Biochemist: Which surface of the target, an NAD-binding protein from Halobacteria, does this nanobody cover?
Target: MTRRTILRDTLARTAGPPTLLVVSDSHAGSMLASAFEPTADVRLVTDHRSAAGQLPDGVQVTVGDVTSLETLADAVDADAAVVALRRDRQAVLVTQLLRTHFDLETVVAVLNDPQRREAVADIATTVVCGSTLLATELRREIERSLPAFEPA
Starting nanobody, numbered sequentially: QVQLVESGGGLVQAGGSLTLSCVASGRTSSIRAMGWFRQAPGKEREFVAAILLSGGYTNYADSVKGRFTISRDDAKNTVYLQMNSLKPEETAVYYCAARVRRGGAFRPEYFDYWGQGTQVTVSS

Predicted starting complex, target first:
């Protein structure tokens, strides 16, 4: 057993569940919030209230301008954040605010334009390209469904 | 590599005020956050207040919100905790702590350096 393993066990027992901040304007964010609610303190920041009615009671929801520091204030004590915004410019800005203003260690950003990956490459812990994932899955379905498109 | 020295503790009557100071020395440029924790006899160390040095954002335990204020003086590498409307249950040893790594929540496990503590006693 390593010293790091002992420390992680102690933190889990004394620190309570991790706090996850989800900044989103889409169903992906509410689905993620629901998935983590049993094991984390989940805080959803979104620009529209309709997502709040489909969430477990344990998810704290803040509705407002997702690029506003006031709306993002709960980030000050979050352990990690996910930024899943439809507009890549907003995703880049929010990722920058979370890393620089709120000093978060772990920020996962979803971008749709792979050419914007460089804008967050130095500040986000992980960048997921939503358009690449979608295109990959759609290609798989077409190839499975239409033999004329199947590779040899 | 970072030393923290608290001062300003003492005896105060309930409803009174007290200001704690914490002076950081050593490799202070590596500090990312500073905060205050407290430990009453027989209890676990608990979060009181913290401040992020990069953005100046603060957070407080629910029990002290509106009564306690954390602030800093960058020129002196000093963080202050202004405590107003003190209650007897806030009697504890108050510890200054500093975090030198990027982190998330203000939990004691994420703070890398600790002072030796200063006693605050609130009499009824």
């Amino acid at each position: 057993m390593t010293r790091r393993t002992i420390l992680r066990d102690t933190l889990a027992r004394t620190a309570g569940p991790p706090t996850l901040l989800v900044v989103s304007d889409s169903h992906a964010g509410s689905m993620l919030a629901s998935a983590f609610e049993p094991t984390a303190d989940v805080r959803l920041v979104t620009d529209h209230r309709s997502a709040a009615g489909q969430l477990p009671d344990g998810v704290q929801v803040t509705v407002g301008d997702v690029t506003s520091l006031e709306t993002l204030a709960d980030a000050v004590d979050a352990d990690a954040a996910v930024v899943a915004l439809r507009r890549d410019r907003q995703a880049v800005l929010v990722t920058q605010l979370l890393r620089t203003h709120f000093d978060l260690e772990t920020v996962v950003a979803v971008l749709n334009d792979p050419q914007r990956r460089e804008a967050v490459a130095d500040i986000a812990t992980t960048v997921v390209c939503g358009s690449t994932l979608l295109a990959t899955e759609l290609r798989r379905e077409i190839e499975r469904s239409l033999p004329a498109f199947e590779p040899a | 590599q970072v030393q923290l020295v608290e001062s300003g503790g003492g005896l105060v009557q309930a409803g009174g005020s007290l200001t704690l100071s914490c002076v950081a020395s050593g490799r202070t440029s590596s500090i990312r956050a500073m905060g205050w924790f407290r430990q009453a006899p027989g209890k676990e160390r608990e979060f009181v207040a913290a401040i992020l040095l990069s953005g100046g954002y603060t957070n407080y335990a629910d029990s002290v919100k509106g009564r306690f204020t954390i602030s800093r003086d960058d020129a002196k590498n000093t963080v202050y905790l202004q405590m107003n409307s003190l209650k007897p249950e806030e009697t504890a040893v108050y510890y200054c702590a500093a975090r030198v790594r990027r982190g998330g929540a203000f939990r004691p496990e994420y703070f890398d350096y600790w002072g030796q503590g200063t006693q605050v006693t609130v009499s009824s």

Structural biologist: A patch of helix ends and loops, where the target's V76, H101 and F102 lie among acidic D77, D79 and D103. Every structure and outcome here is computed rather than measured.

Biochemist: Each mutant builds on the best design so far, the template. What does S54T/Y57V/E109P do to affinity? In CDR2, S54 hydrogen-bonds to the target's T100 backbone and Y57 lies against V76, H101 and F102. CDR3's E109 grazes T14 and A15.

Structural biologist: Raises it, by prediction, so this becomes the template. T54 loses the bond, V57 retains V76 and H101, and P109 meets the target's R13. Shedding an acid near an acidic surface may help.

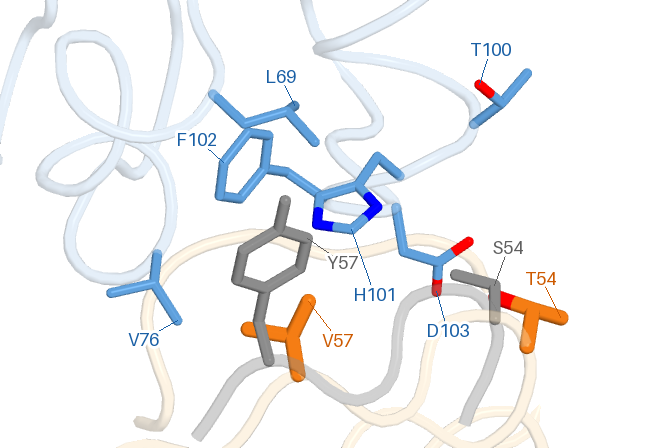
Y57V and S54T near target V76, T100, H101 and F102, with old side chains gray, new ones orange and target residues blue. These views use one predicted model apiece and draw its polar contacts as dashes; a bond that most other predictions lack is treated as absent in the text.

Biochemist: Does R99F/R102Y/Y110F in CDR3 make a better or worse binder? The nanobody's R99 and R102 form salt bridges with the target's D103, and Y110 hydrogen-bonds to D79.

Structural biologist: A far worse one, as modelled, with no reliable pose. Neither new ring at 99 or 102 can replace a positive charge, which probably matters.

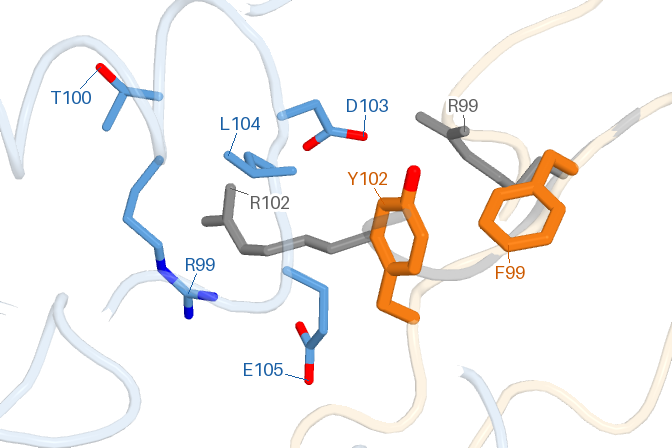
R102Y and R99F overlaid on the template's pose, near target R99, D103 and E105.

Biochemist: Keep or cut L52K/N59S/R107T? In CDR2, L52 rests on the target's F102 and D103, and N59 hydrogen-bonds to D77. CDR3's R107 pairs with D79 and bonds to the P17 backbone.

Structural biologist: Cut; predicted binding falls sharply, and the placement is uncertain. Lysine brings charge to a greasy contact, while serine and threonine may fall short of their partners.

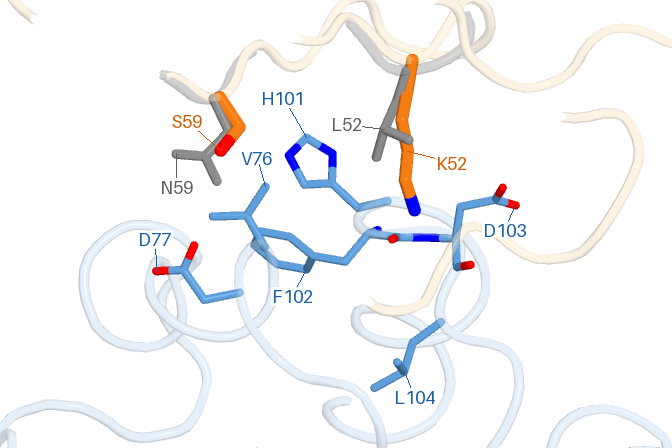
L52K and N59S overlaid on the template's pose, near target V76, D77 and F102.

Biochemist: If the template acquires L52I/N59Y/Y110R, which way does binding move? These residues contact the target's F102, D77 and D79, respectively.

Structural biologist: Downward, most likely. R110 pairs with D79 and E105, but the pose shifts: I52 leaves F102, Y59 touches D77 without hydrogen bonding, and the nanobody's R99 loses D103. The new salt bridges apparently don't compensate.

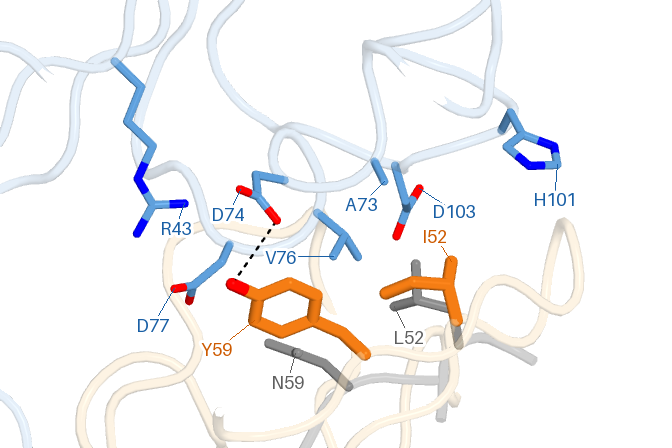
L52I and N59Y near target V76, D77, H101 and D103.

Biochemist: Tell me what T58S/R107Q/Y110H does to affinity. CDR2's T58 skims the target's V76, while R107 and Y110 both hold D79.

Structural biologist: Lowers it, in the prediction. S58 has no lasting contact, Q107 only brushes A15, and H110 hardly reaches D79. Losing both side-chain grips on that acid is a plausible cause, though the nanobody's N59 and R99 also lose their bonds.

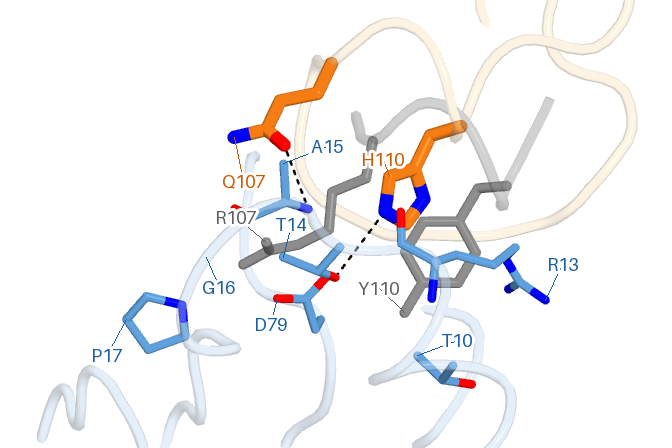
R107Q and Y110H near target T14, A15, P17 and D79.

Biochemist: Better or worse with R32H/G104V/F106E? CDR1's R32 pairs with the target's D103. In CDR3, G104 lies lightly against A78, D79 and L104, and F106 covers V76.

Structural biologist: Predicted to be much worse, without a trustworthy pose. Glutamate would put an acid on a hydrophobic spot beside D77, and histidine is a poor substitute for arginine's charge.

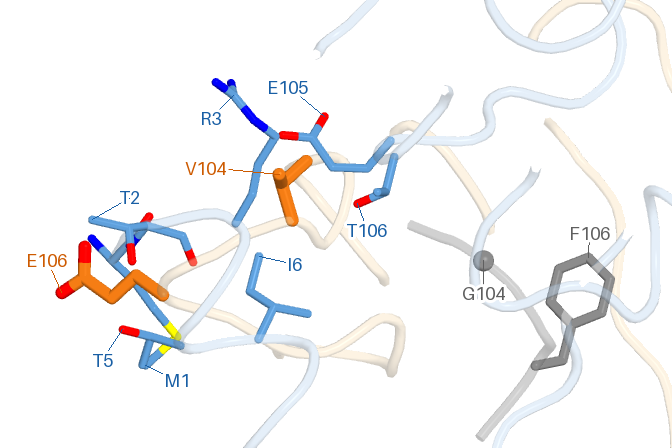
G104V and F106E overlaid on the template's pose, with target R3, I6 and E105.

Biochemist: Your call on L52R/R101K/F111Y? L52 sits on the target's F102. In CDR3, R101 scarcely touches D103 and F111 has no stable contact.

Structural biologist: Cut; modelled binding drops steeply and no pose is convincing. The CDR3 substitutions are conservative and peripheral, so I suspect replacing the leucine.

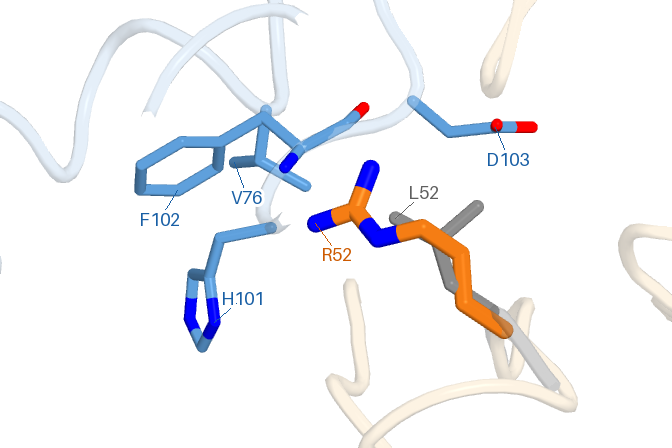
L52R overlaid on the template's pose, near target V76, F102 and D103.

Biochemist: Where would N59Y/G104S/A105V take binding? N59 bonds to the target's D77, G104 skirts D79, and CDR3's A105 makes a backbone-to-backbone hydrogen bond with A78.

Structural biologist: Far downward, most likely, with no dependable pose. Larger side chains may crowd the stretch where the two backbones meet.

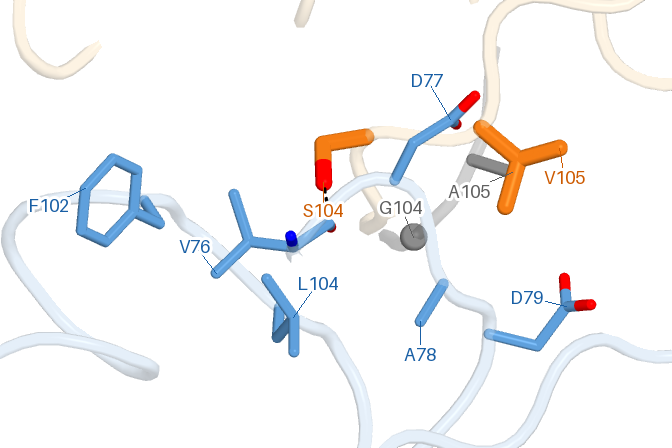
A105V and G104S near target D77, A78 and D79.

Biochemist: What does L52Y/R102K/R107A do to affinity? L52 contacts the target's F102, R102 pairs with D103 and bonds to the target's R99 backbone, and R107 pairs with D79.

Structural biologist: Lowers it greatly, by prediction, leaving the docking unresolved. Alanine cannot form a salt bridge, and lysine lacks arginine's broad hydrogen-bonding head; either could contribute.

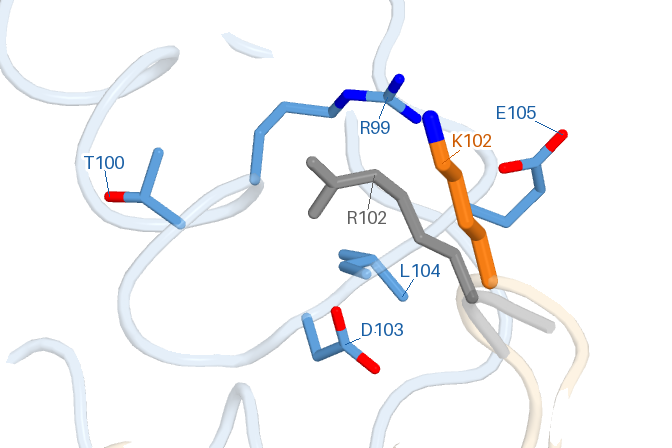
R102K overlaid on the template's pose, near target R99, D103 and E105.

Biochemist: Is R101Y/A105Y/R107Q better or worse? R101 grazes the target's D103, A105 nestles against D77 and A78, and R107 holds D79 and P17.

Structural biologist: Far worse in the model, which finds no credible pose. Tyrosine may be too bulky at 105, and position 107 again loses its charge.

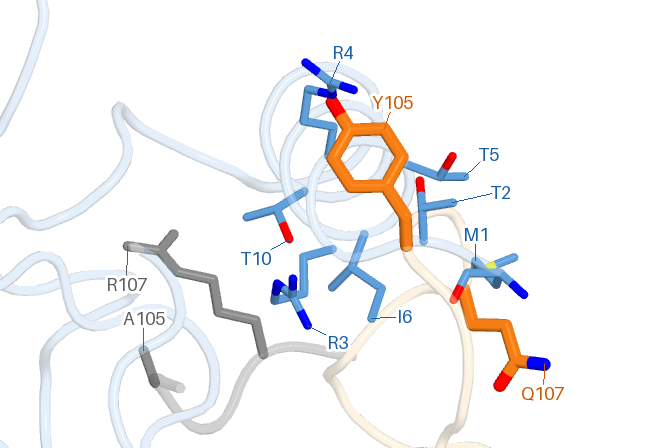
A105Y and R107Q overlaid on the template's pose, with target R3, I6 and T10.

Biochemist: Keep or cut G55T/R101Y/R107K? CDR2's G55 just reaches the target's H101, R101 brushes D103, and R107 has its D79 salt bridge.

Structural biologist: Keep; predicted binding improves, giving a new template. T55 rests against H101 and hydrogen-bonds to its backbone, and P109 gains L11. Y101 only skims the target's R3, and K107 loses the salt bridge. Threonine looks the likeliest contributor, though it isn't tested alone.

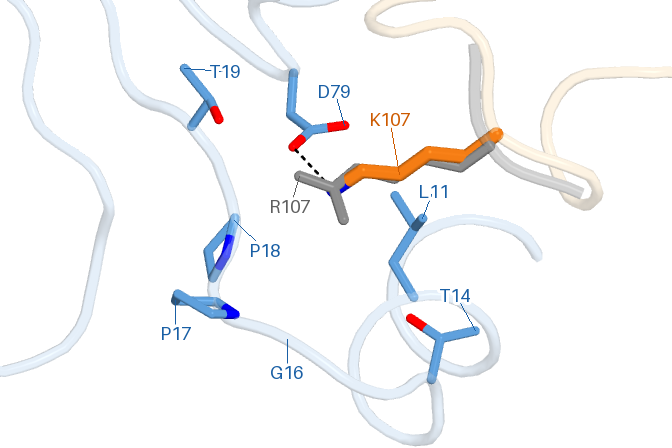
R107K near target P17, P18 and D79.

Biochemist: Suppose this template acquires L52M/V57I/G103M. L52 lies on the target's F102, V57 on V76 and H101, and CDR3's G103 shares a backbone hydrogen bond with D103.

Structural biologist: Binding is expected to fall a long way, and no clear pose emerges. The first two substitutions are mild, so perhaps that backbone bond needs glycine's flexibility.

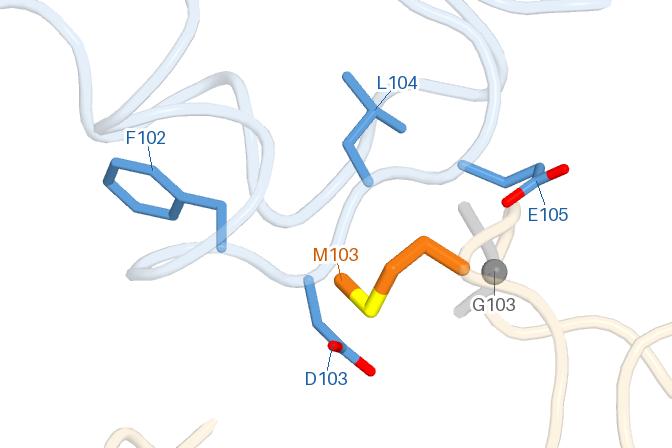
G103M overlaid on the template's pose, near target F102, D103 and L104.

Biochemist: Tell me what L52D/R102K/Y110W does. L52 meets the target's F102, R102 pairs with D103, and Y110 now only grazes D79.

Structural biologist: It sharply lowers predicted affinity, with no settled pose. Aspartate would replace a hydrophobic contact with a negative charge near D103, and R102K remains a suspect too.

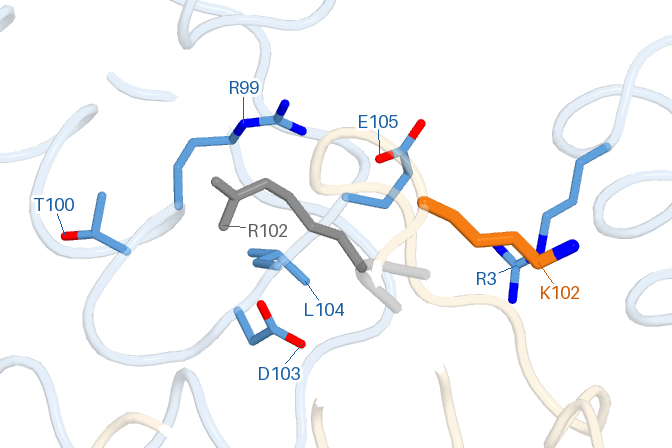
R102K overlaid on the template's pose, near target R99, D103 and L104.

Biochemist: Better or worse with R32G/L52I/Y101D? R32 pairs with the target's D103, L52 touches F102, and Y101 brushes R3.

Structural biologist: Much worse, as computed, and the nanobody has no reliable position. Removing a salt bridge while adding an acid probably suits this surface poorly.

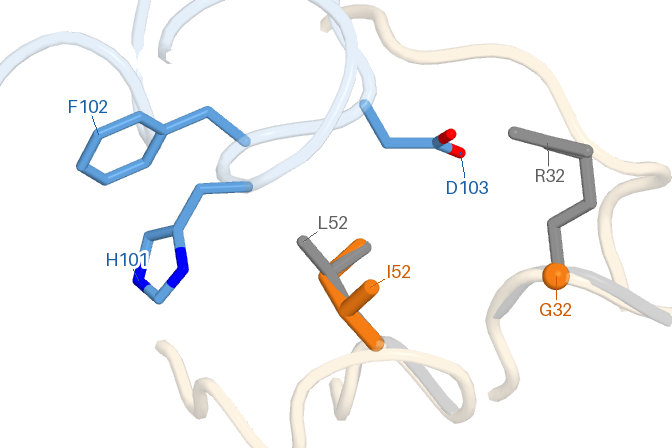
L52I and R32G overlaid on the template's pose, near target H101, F102 and D103.

Biochemist: Your call on N59H/K107R/Y110N? N59 hydrogen-bonds to the target's D77, K107 lightly touches P17, P18 and D79, and Y110 skims D79.

Structural biologist: Keep; modelled binding improves, and this becomes the template. H59 retains the D77 bond and also lies against that residue. The restored R107 bonds to the P17 backbone and T19, now pairing with D41, while N110 remains marginal. F106 gains a backbone bond to D77. Arginine's reach plausibly helps, but the substitutions can't be separated.

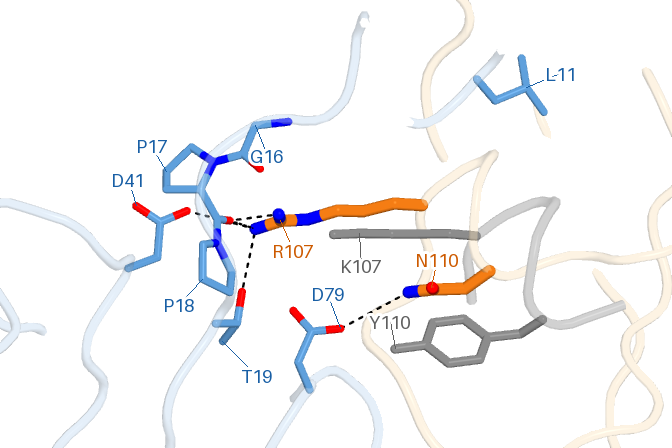
K107R and Y110N near target P17, T19, D41 and D79.

Biochemist: Which way would G104K/R107L/P108V move binding? G104 grazes the target's V76, A78 and D79, R107 holds P17, T19 and D41, and CDR3's P108 makes no consistent contact.

Structural biologist: Steeply downward, most likely, with no believable pose. Leucine cannot make arginine's polar bonds, and the other substitutions may reshape the loop.

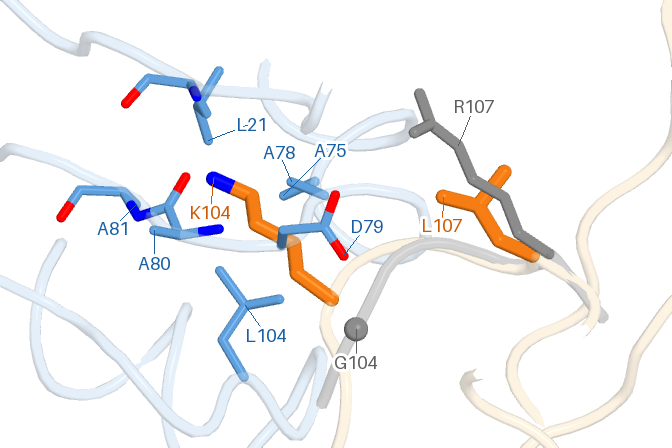
G104K and R107L overlaid on the template's pose, near target A78, D79 and L104.

Biochemist: Which design comes out best?

Structural biologist: The one carrying S54T/G55T/Y57V/N59H/R101Y/E109P/Y110N. Its predicted binding is far better than the starting design's, with moderate confidence in the interface.
Final nanobody: QVQLVESGGGLVQAGGSLTLSCVASGRTSSIRAMGWFRQAPGKEREFVAAILLTTGVTHYADSVKGRFTISRDDAKNTVYLQMNSLKPEETAVYYCAARVYRGGAFRPPNFDYWGQGTQVTVSS

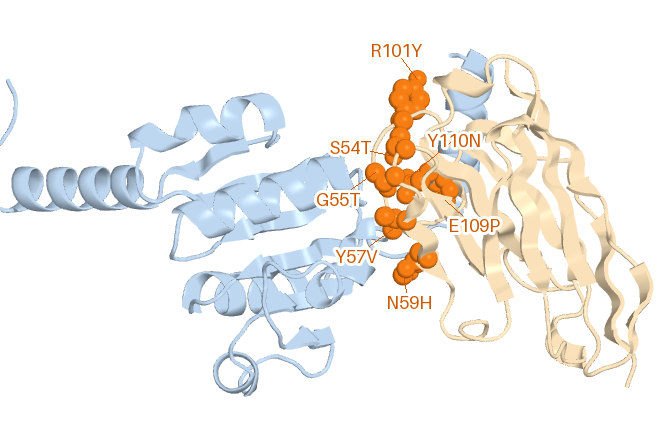
The final complex, with the target pale blue, the nanobody pale orange and side chains that differ from the start as orange spheres.

Biochemist: So what does this target want?

Structural biologist: The predictions favor hydrophobic L52, V57 and F106 around the target's V76, with the first two also covering F102. They favor hydrogen-bonding side chains at 55 and 59, threonine for H101 and histidine for D77, and arginines at 32 and 107 for D103 and D41. Small residues at nanobody positions 103 to 105 seem to let the backbones meet.

Avoid bulk there, added acids, and an uncharged residue at 107. Every mutant replacing the nanobody's L52 or R102 also fares worse, although R102 isn't among the final design's main contacts. Because substitutions always come in groups, each of these preferences is an inference.